# Designing a minibinder for a tail fiber assembly protein

Our target is a tail fiber assembly protein from Enterobacteriaceae.

Target sequence: MNASYAVIENGMVVNVIVWDGEAEFTVPDNQQLIDISDISEHPGIGWGYSDGVFTAPLPPERSHDELVADAEQKKQSLIDAAMANISVIQLKLQAGRKLTQEETTRLNVVLDYIEAVTATDTSIAPDIEWPDEPCFAE

Starting binder: SKKRKYELAVRKYFEELLKNYDDDSPVFINVILRFYDKDGEEQYLHAEGIEAKKKFSAKELEKLSDRLSEFLIKDFGVKEENIKSVTLVQILQ

A model of the two together, with the target as the first chain:
């Protein structure tokens, strides 16, 4: 019995509600309620509406500088996670302790990964191919 | 009153439910419920002005309405067939 409704004002979706079609509440005279329960892509606030048709708004454009900045943030995040993975190994080396064979292999895999991530060109965002994460991320 | 007790319980439950959403865009939600309680008495409840930390999509509102129906069944002992309406109205600025 309950259905999702789009609230239309001046050809635009300004709200969404859940309503049974019977419960009383105030609806301004300049608004129209359209049942959207059967629409596979539910319209949202900001969508256009005309003659029974909902039209999605265009997504905001993002500048190249913003895309590059996002890529630089991802690069740093990947490096930080990799460094955290080997943090105990780093402490062992600083203390002059020997690494096991497993620890040495893991260190070299992580260092190779960090080098590849560091060398990744972010100026070509958003079409960036990041190095594959090592299994240690599991 | 019995109505006031129900309204406070619904408000408290829904406030706790909405704490799991964290966003920069505060809105308010009005909840309107119509059901017959476990004593057979018709209840028409308004829990208005509940702060939400985000605007909800239609699908999210449907899920919240389902959660309210579950709450009525489990916590108020209301039979599913006695839930007559669950209405959620977002109050946008």

Every structure and binding effect we discuss is computed rather than measured.

## 1. F28L, E62M and S85G

In the starting binder, our first parent, helix residue E62 hydrogen-bonds to target S4, and strand residue S85 to target D20. Binder F28 makes no lasting contact.

Set against the parent, this mutant is predicted to bind far better, and it becomes the new parent. M62 rests on target A3, S4 and V18, suggesting that this patch prefers a nonpolar side chain. G85 gives up its hydrogen bond, but binder T87 gains one to the target's D20 backbone, while binder I32 and R34 reach target A23 and E22. We cannot credit any edit alone.

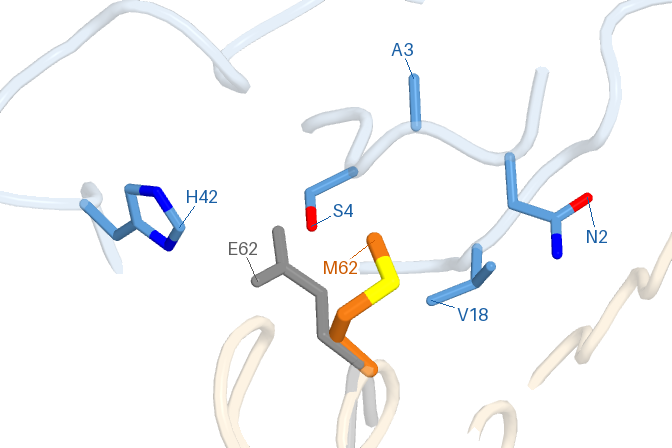
E62M, with the old side chain gray, the new one orange, and target N2, A3, S4, V18 and H42 blue. Here and below, any dashes link polar atoms that lie close in one sampled model; the text follows the consensus of the predictions, so the two can differ.

## 2. I32N, Q43F and K59D

Binder I32 lies against target A23, binder K59 grazes target H42, and binder Q43 has no steady partner.

The short version: likely much worse binding. D59 hydrogen-bonds to target H42, but binder N32, Y44 and T87 let go of target A23, E24 and F25, respectively. A polar residue at 32 may unsettle that loop's contacts.

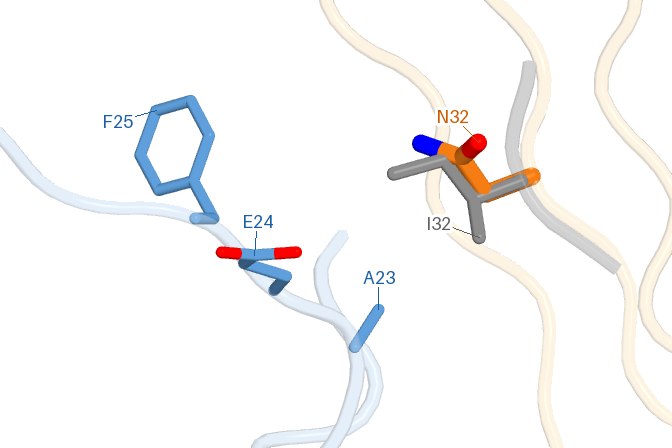
I32N beside target A23, E24 and F25.

## 3. I32N, Y44N and G85S

In the parent, I32 touches target A23, Y44 hydrogen-bonds to the target's E24 backbone, and G85 skims target N2 and D20.

It would seem that these edits leave predicted affinity far lower. No reliable bound arrangement emerges, so contacts cannot tell us why.

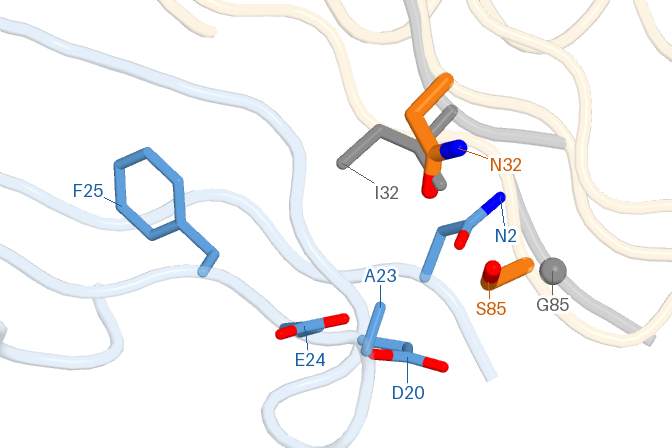
G85S and I32N with target N2, D20, A23, E24 and F25.

## 4. H46P, A47L and K55I

The binder's strand residues H46 and A47 make no stable target contact, and its loop residue K55 only brushes target I45.

This set is likely an improvement, and we carry all three edits into the new parent. The edited positions touch the target no more than before, although binder M62 now reaches target N2. The benefit may be indirect; the contacts leave it largely unexplained.

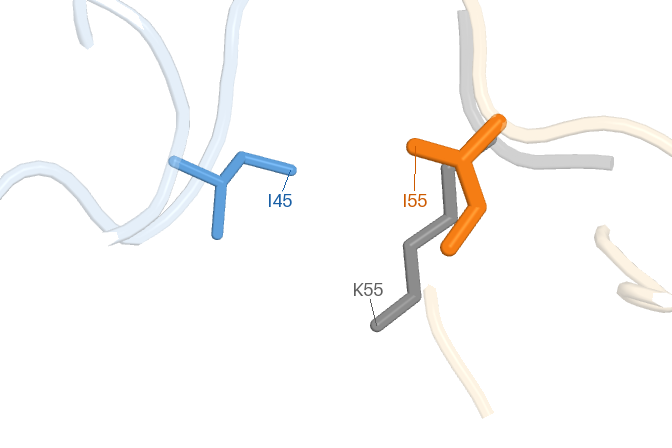
K55I beside target I45.

## 5. F56Y, S57M and T87K

Binder loop residues F56 and S57 graze target V16. Binder T87 sits on target W19 and F25 and hydrogen-bonds to the D20 backbone.

Judged against the parent, the mutant's modelled hold is much looser. Yet Y56 engages target I45, M57 meets target G44 and W47, and K87 forms a salt bridge with target D20. Perhaps these cannot repay losing threonine's hydrogen bond and the packing on target E22, A23 and F25.

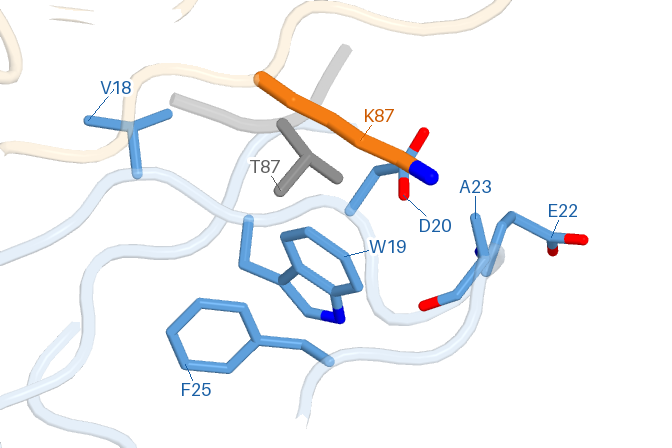
T87K among target V18, W19, D20, E22, A23 and F25.

## 6. I32R, M62L and V86S

The parent's I32 contacts target A23, its M62 covers target N2, A3 and V18, and its V86 backbone hydrogen-bonds to target N2.

Compared with the parent, this mutant is computed to bind far worse. S86 keeps the backbone bond, but R32 only skims target A23 and E24, and L62 retains just target V18. Branched leucine may lack methionine's reach.

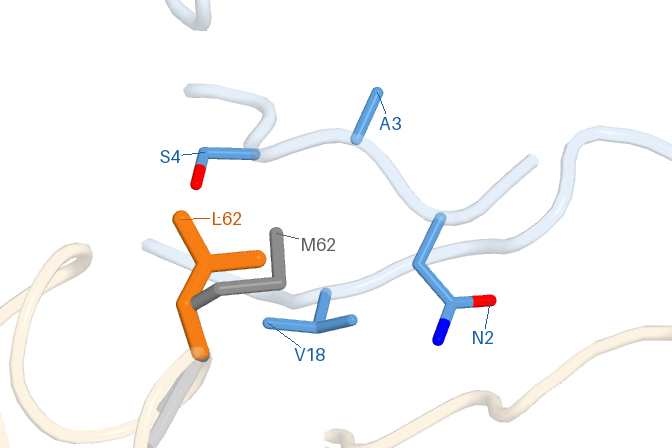
M62L with target N2, A3, S4 and V18.

## 7. A58V, S65K and T87H

On the binder's helix, A58 nestles against target V16 and H42, while S65 brushes target N2 and V18. Binder T87 holds target W19, D20 and F25.

In short, we expect much weaker binding. V58 keeps alanine's partners and K65 leans on target V18. H87 still covers target W19 and F25 but, like lysine before it, lacks the bond to the D20 backbone, a plausible shared cost.

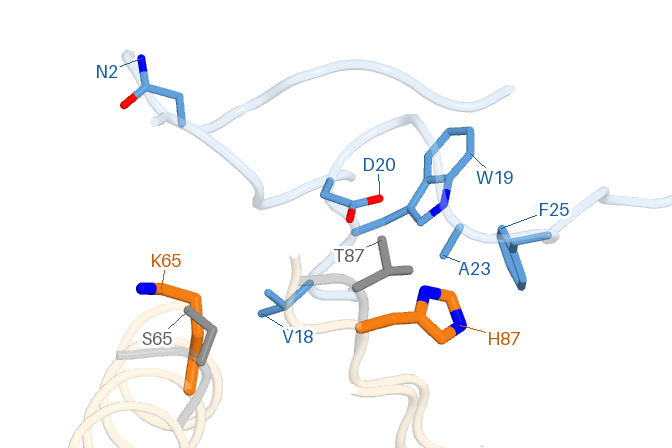
T87H and S65K with target N2, V18, W19, D20, A23 and F25.

## 8. F56L, K84I and L88F

Binder F56 and K84 lightly touch target V16 and D20, respectively. Binder L88 pairs backbone to backbone with target V18.

These edits appear to leave computed affinity much lower. The mutant cannot be placed with confidence. A bulky ring at 88 might disturb the strand pairing, but that is conjecture.

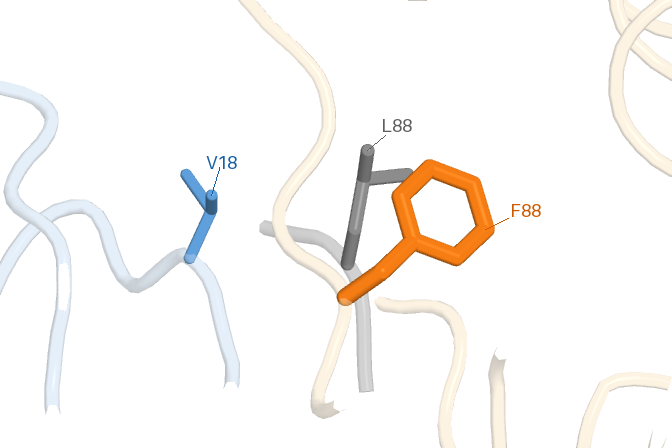
L88F near target V18, with the mutant laid onto the parent's pose.

## 9. A58G, L61V and M62R

All three sit on the binder's helix: A58 against target V16 and H42, L61 against target V16 and I17, and M62 against target N2, A3 and V18.

The combination is likely a large setback. G58 scarcely reaches its partners, V61 trades target V16 for V18, and R62 keeps only target V18. The helix probably loses its close nonpolar fit.

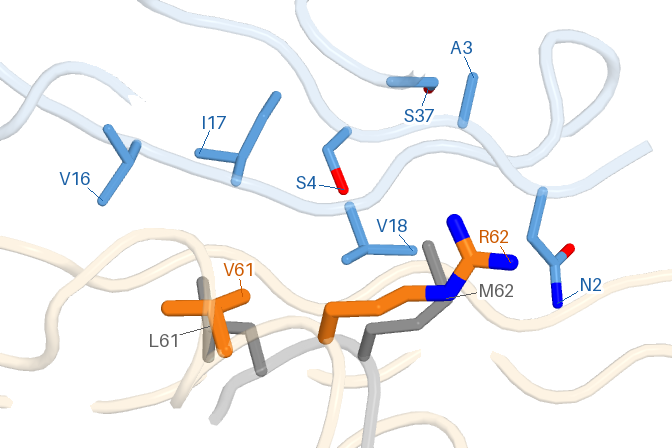
M62R and L61V with target N2, A3, S4, V16, I17 and V18.

## 10. R34Q, L88F and L92F

Binder R34 forms a salt bridge with target D20 and lies along E22 and A23. Binder L88 pairs with target V18, and binder L92 rests on target N15.

Relative to the parent, the predicted grip is far looser. We get no trustworthy complex, though neutral glutamine could not preserve the salt bridge, which may contribute.

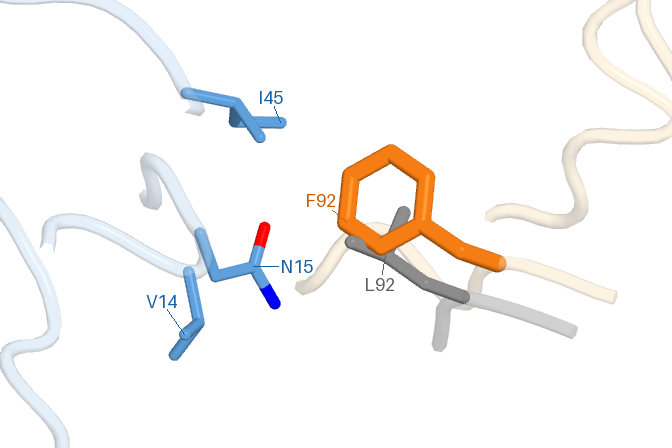
L92F with target V14, N15 and I45.

## 11. I32A, F56M and L61S

The parent's I32 meets target A23, its F56 grazes target V16, and its L61 covers target V16 and I17.

Weighed against the parent, this mutant's predicted binding comes out far worse. All three new side chains make only glancing contact. Shrinking positions 32 and 61 probably removes useful hydrophobic packing.

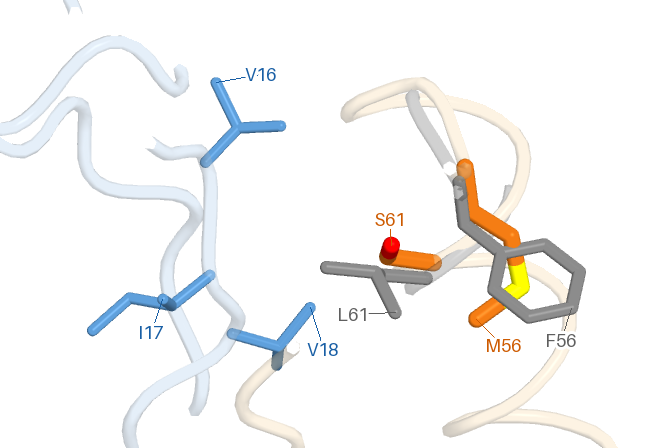
L61S and F56M facing target V16, I17 and V18.

## 12. I55F, F56M and Q90I

Binder I55 and F56 skim target I45 and V16, respectively. Binder Q90 hydrogen-bonds to target N15 through both backbone and side chain, and also to the target's V16 backbone.

The brief answer: binding is expected to be much poorer. F55 and M56 have no steady contact, and I90 keeps only its backbone bond. Isoleucine has no amide to replace glutamine's, a likely cost.

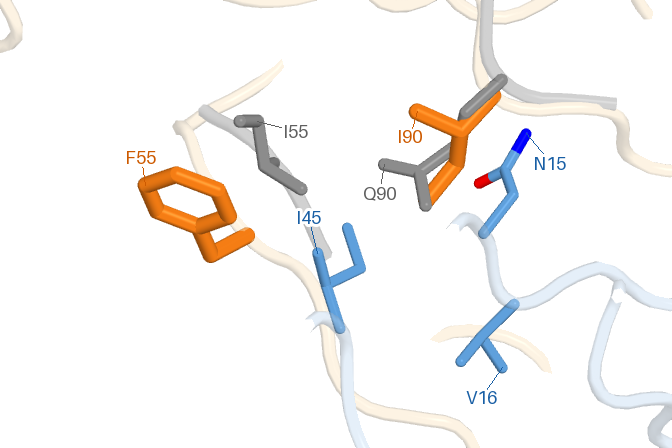
Q90I and I55F with target N15, V16 and I45.

## 13. Y44K, M62Y and T87N

Binder Y44 and T87 hydrogen-bond to the target backbone at E24 and D20, while binder M62 spans target N2, A3 and V18.

It seems these edits leave modelled affinity far lower. All three replace interface residues, but without a dependable structure we cannot assign the loss.

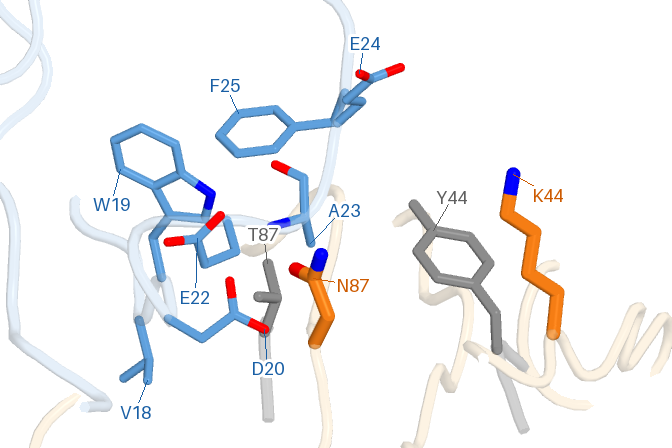
T87N and Y44K laid onto the parent's pose, near target W19, D20, E24 and F25.

## 14. R34Q, L61A and Q90R

In the parent, R34 pairs with the charge of target D20, L61 covers target V16 and I17, and Q90 bonds to target N15 and V16.

This trio is likely a major step back. Its position on the target is uncertain; lost charge pairing, reduced packing and altered hydrogen bonding are all candidate causes.

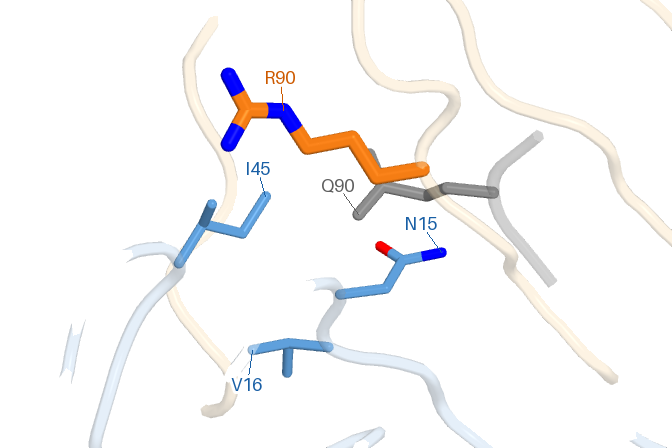
Q90R with target N15, V16 and I45.

## 15. I32V, R34M and S57D

Binder I32 touches target A23, binder R34 engages target D20, E22 and A23, and binder S57 brushes target V16.

Next to the parent, the mutant's computed hold is much weaker. V32 and D57 preserve their positions' contacts, but M34 merely grazes target D20. That makes the missing salt bridge our leading suspect, although contacts with target F25 and N15 also suffer.

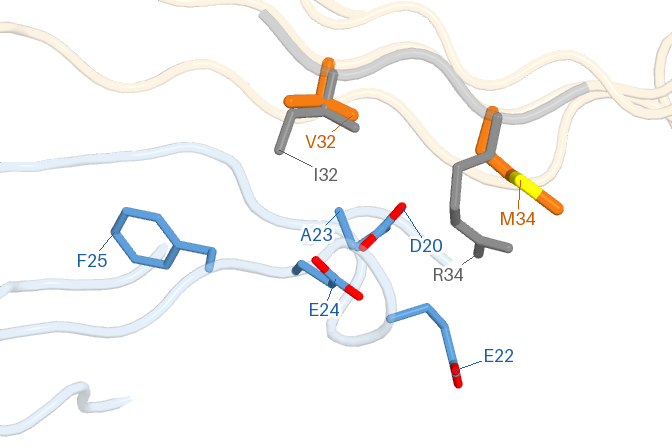
R34M and I32V with target D20, E22, A23, E24 and F25.

## 16. R34M, A58S and L88E

The parent's R34 bridges to target D20, its A58 fits against target V16 and H42, and its L88 pairs with target V18.

Assessed against the parent, this mutant is predicted to bind far worse. S58 adds a hydrogen bond to target H42, and E88 maintains the backbone pairing. Again the salt bridge disappears, and a carboxylate near nonpolar target V18 may add a penalty.

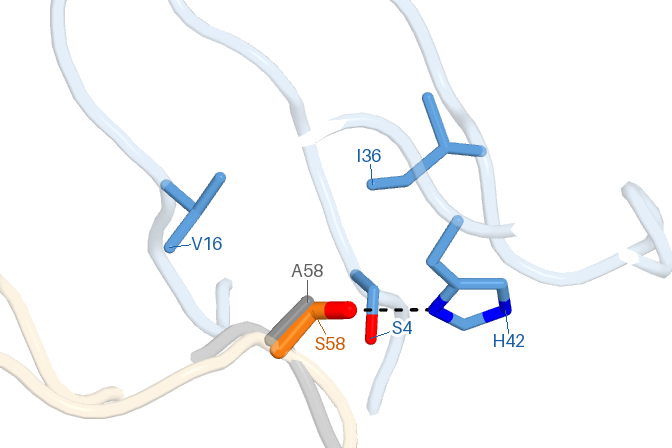
A58S among target S4, V16, I36 and H42.

## 17. I55E, F56Q and K84Q

Binder I55, F56 and K84 make only faint contact with target I45, V16 and D20, respectively.

The short version: likely worse binding, though by less than in the preceding mutant. E55 settles against target I45, and binder R34 gains a salt bridge to target E22, while binder M62 loses target N2. These mixed changes offer no clear explanation.

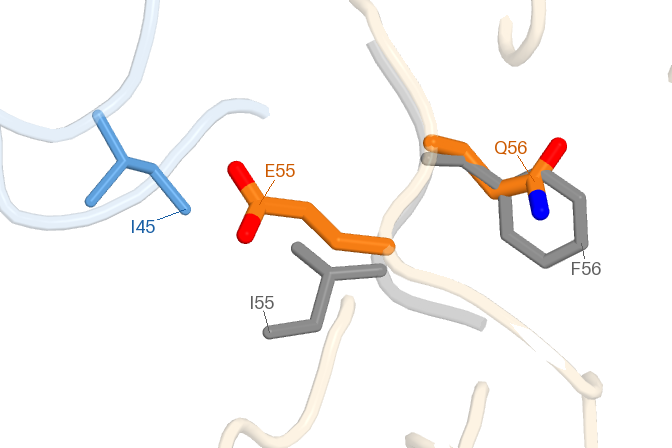
I55E and F56Q beside target I45.

## What this target wants

The best design is mutant 4, carrying F28L, H46P, A47L, K55I, E62M and S85G. It is predicted to bind far better than the start, with a confidently modelled interface.

Final binder: SKKRKYELAVRKYFEELLKNYDDDSPVLINVILRFYDKDGEEQYLPLEGIEAKKIFSAKELMKLSDRLSEFLIKDFGVKEENIKGVTLVQILQ

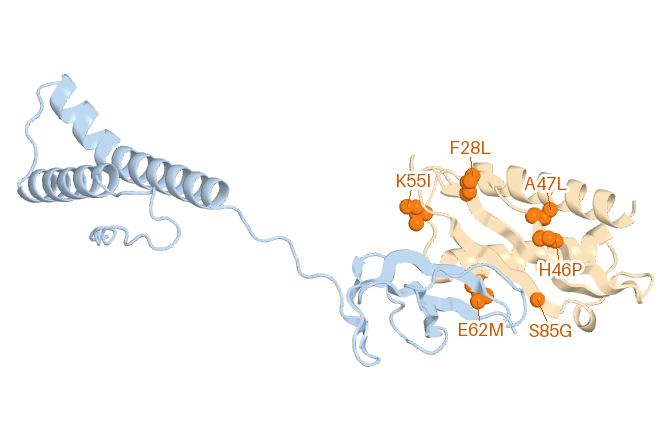
The final complex, with the target pale blue, the binder pale orange, and side chains that differ from the start as orange spheres.

The predictions favor a binder strand, V86 to Q90, running along the target's N15 to W19 strand. Binder V86 and L88 supply backbone hydrogen bonds, and nonpolar V89 covers target I17 and F25. Threonine suits position 87, combining packing with a bond to the target's D20 backbone, and glutamine suits 90, bonding to target N15 and V16. Just beyond, binder L92 rests on target N15.

On the binder's helix, they favor a nonpolar face: small A58, larger L61 and long, flexible M62. Opposite the target's D20 to F25 loop, they favor hydrophobic I32, positive R34 and hydrogen-bonding Y44.

They disfavor shrinking binder position 61, removing the charge at 34, or replacing the hydrogen-bonding side chains at 87 and 90. Extra hydrogen bonds to target H42 do not rescue the mutants that make them. Because the edits always come in groups, each single-position preference remains an inference.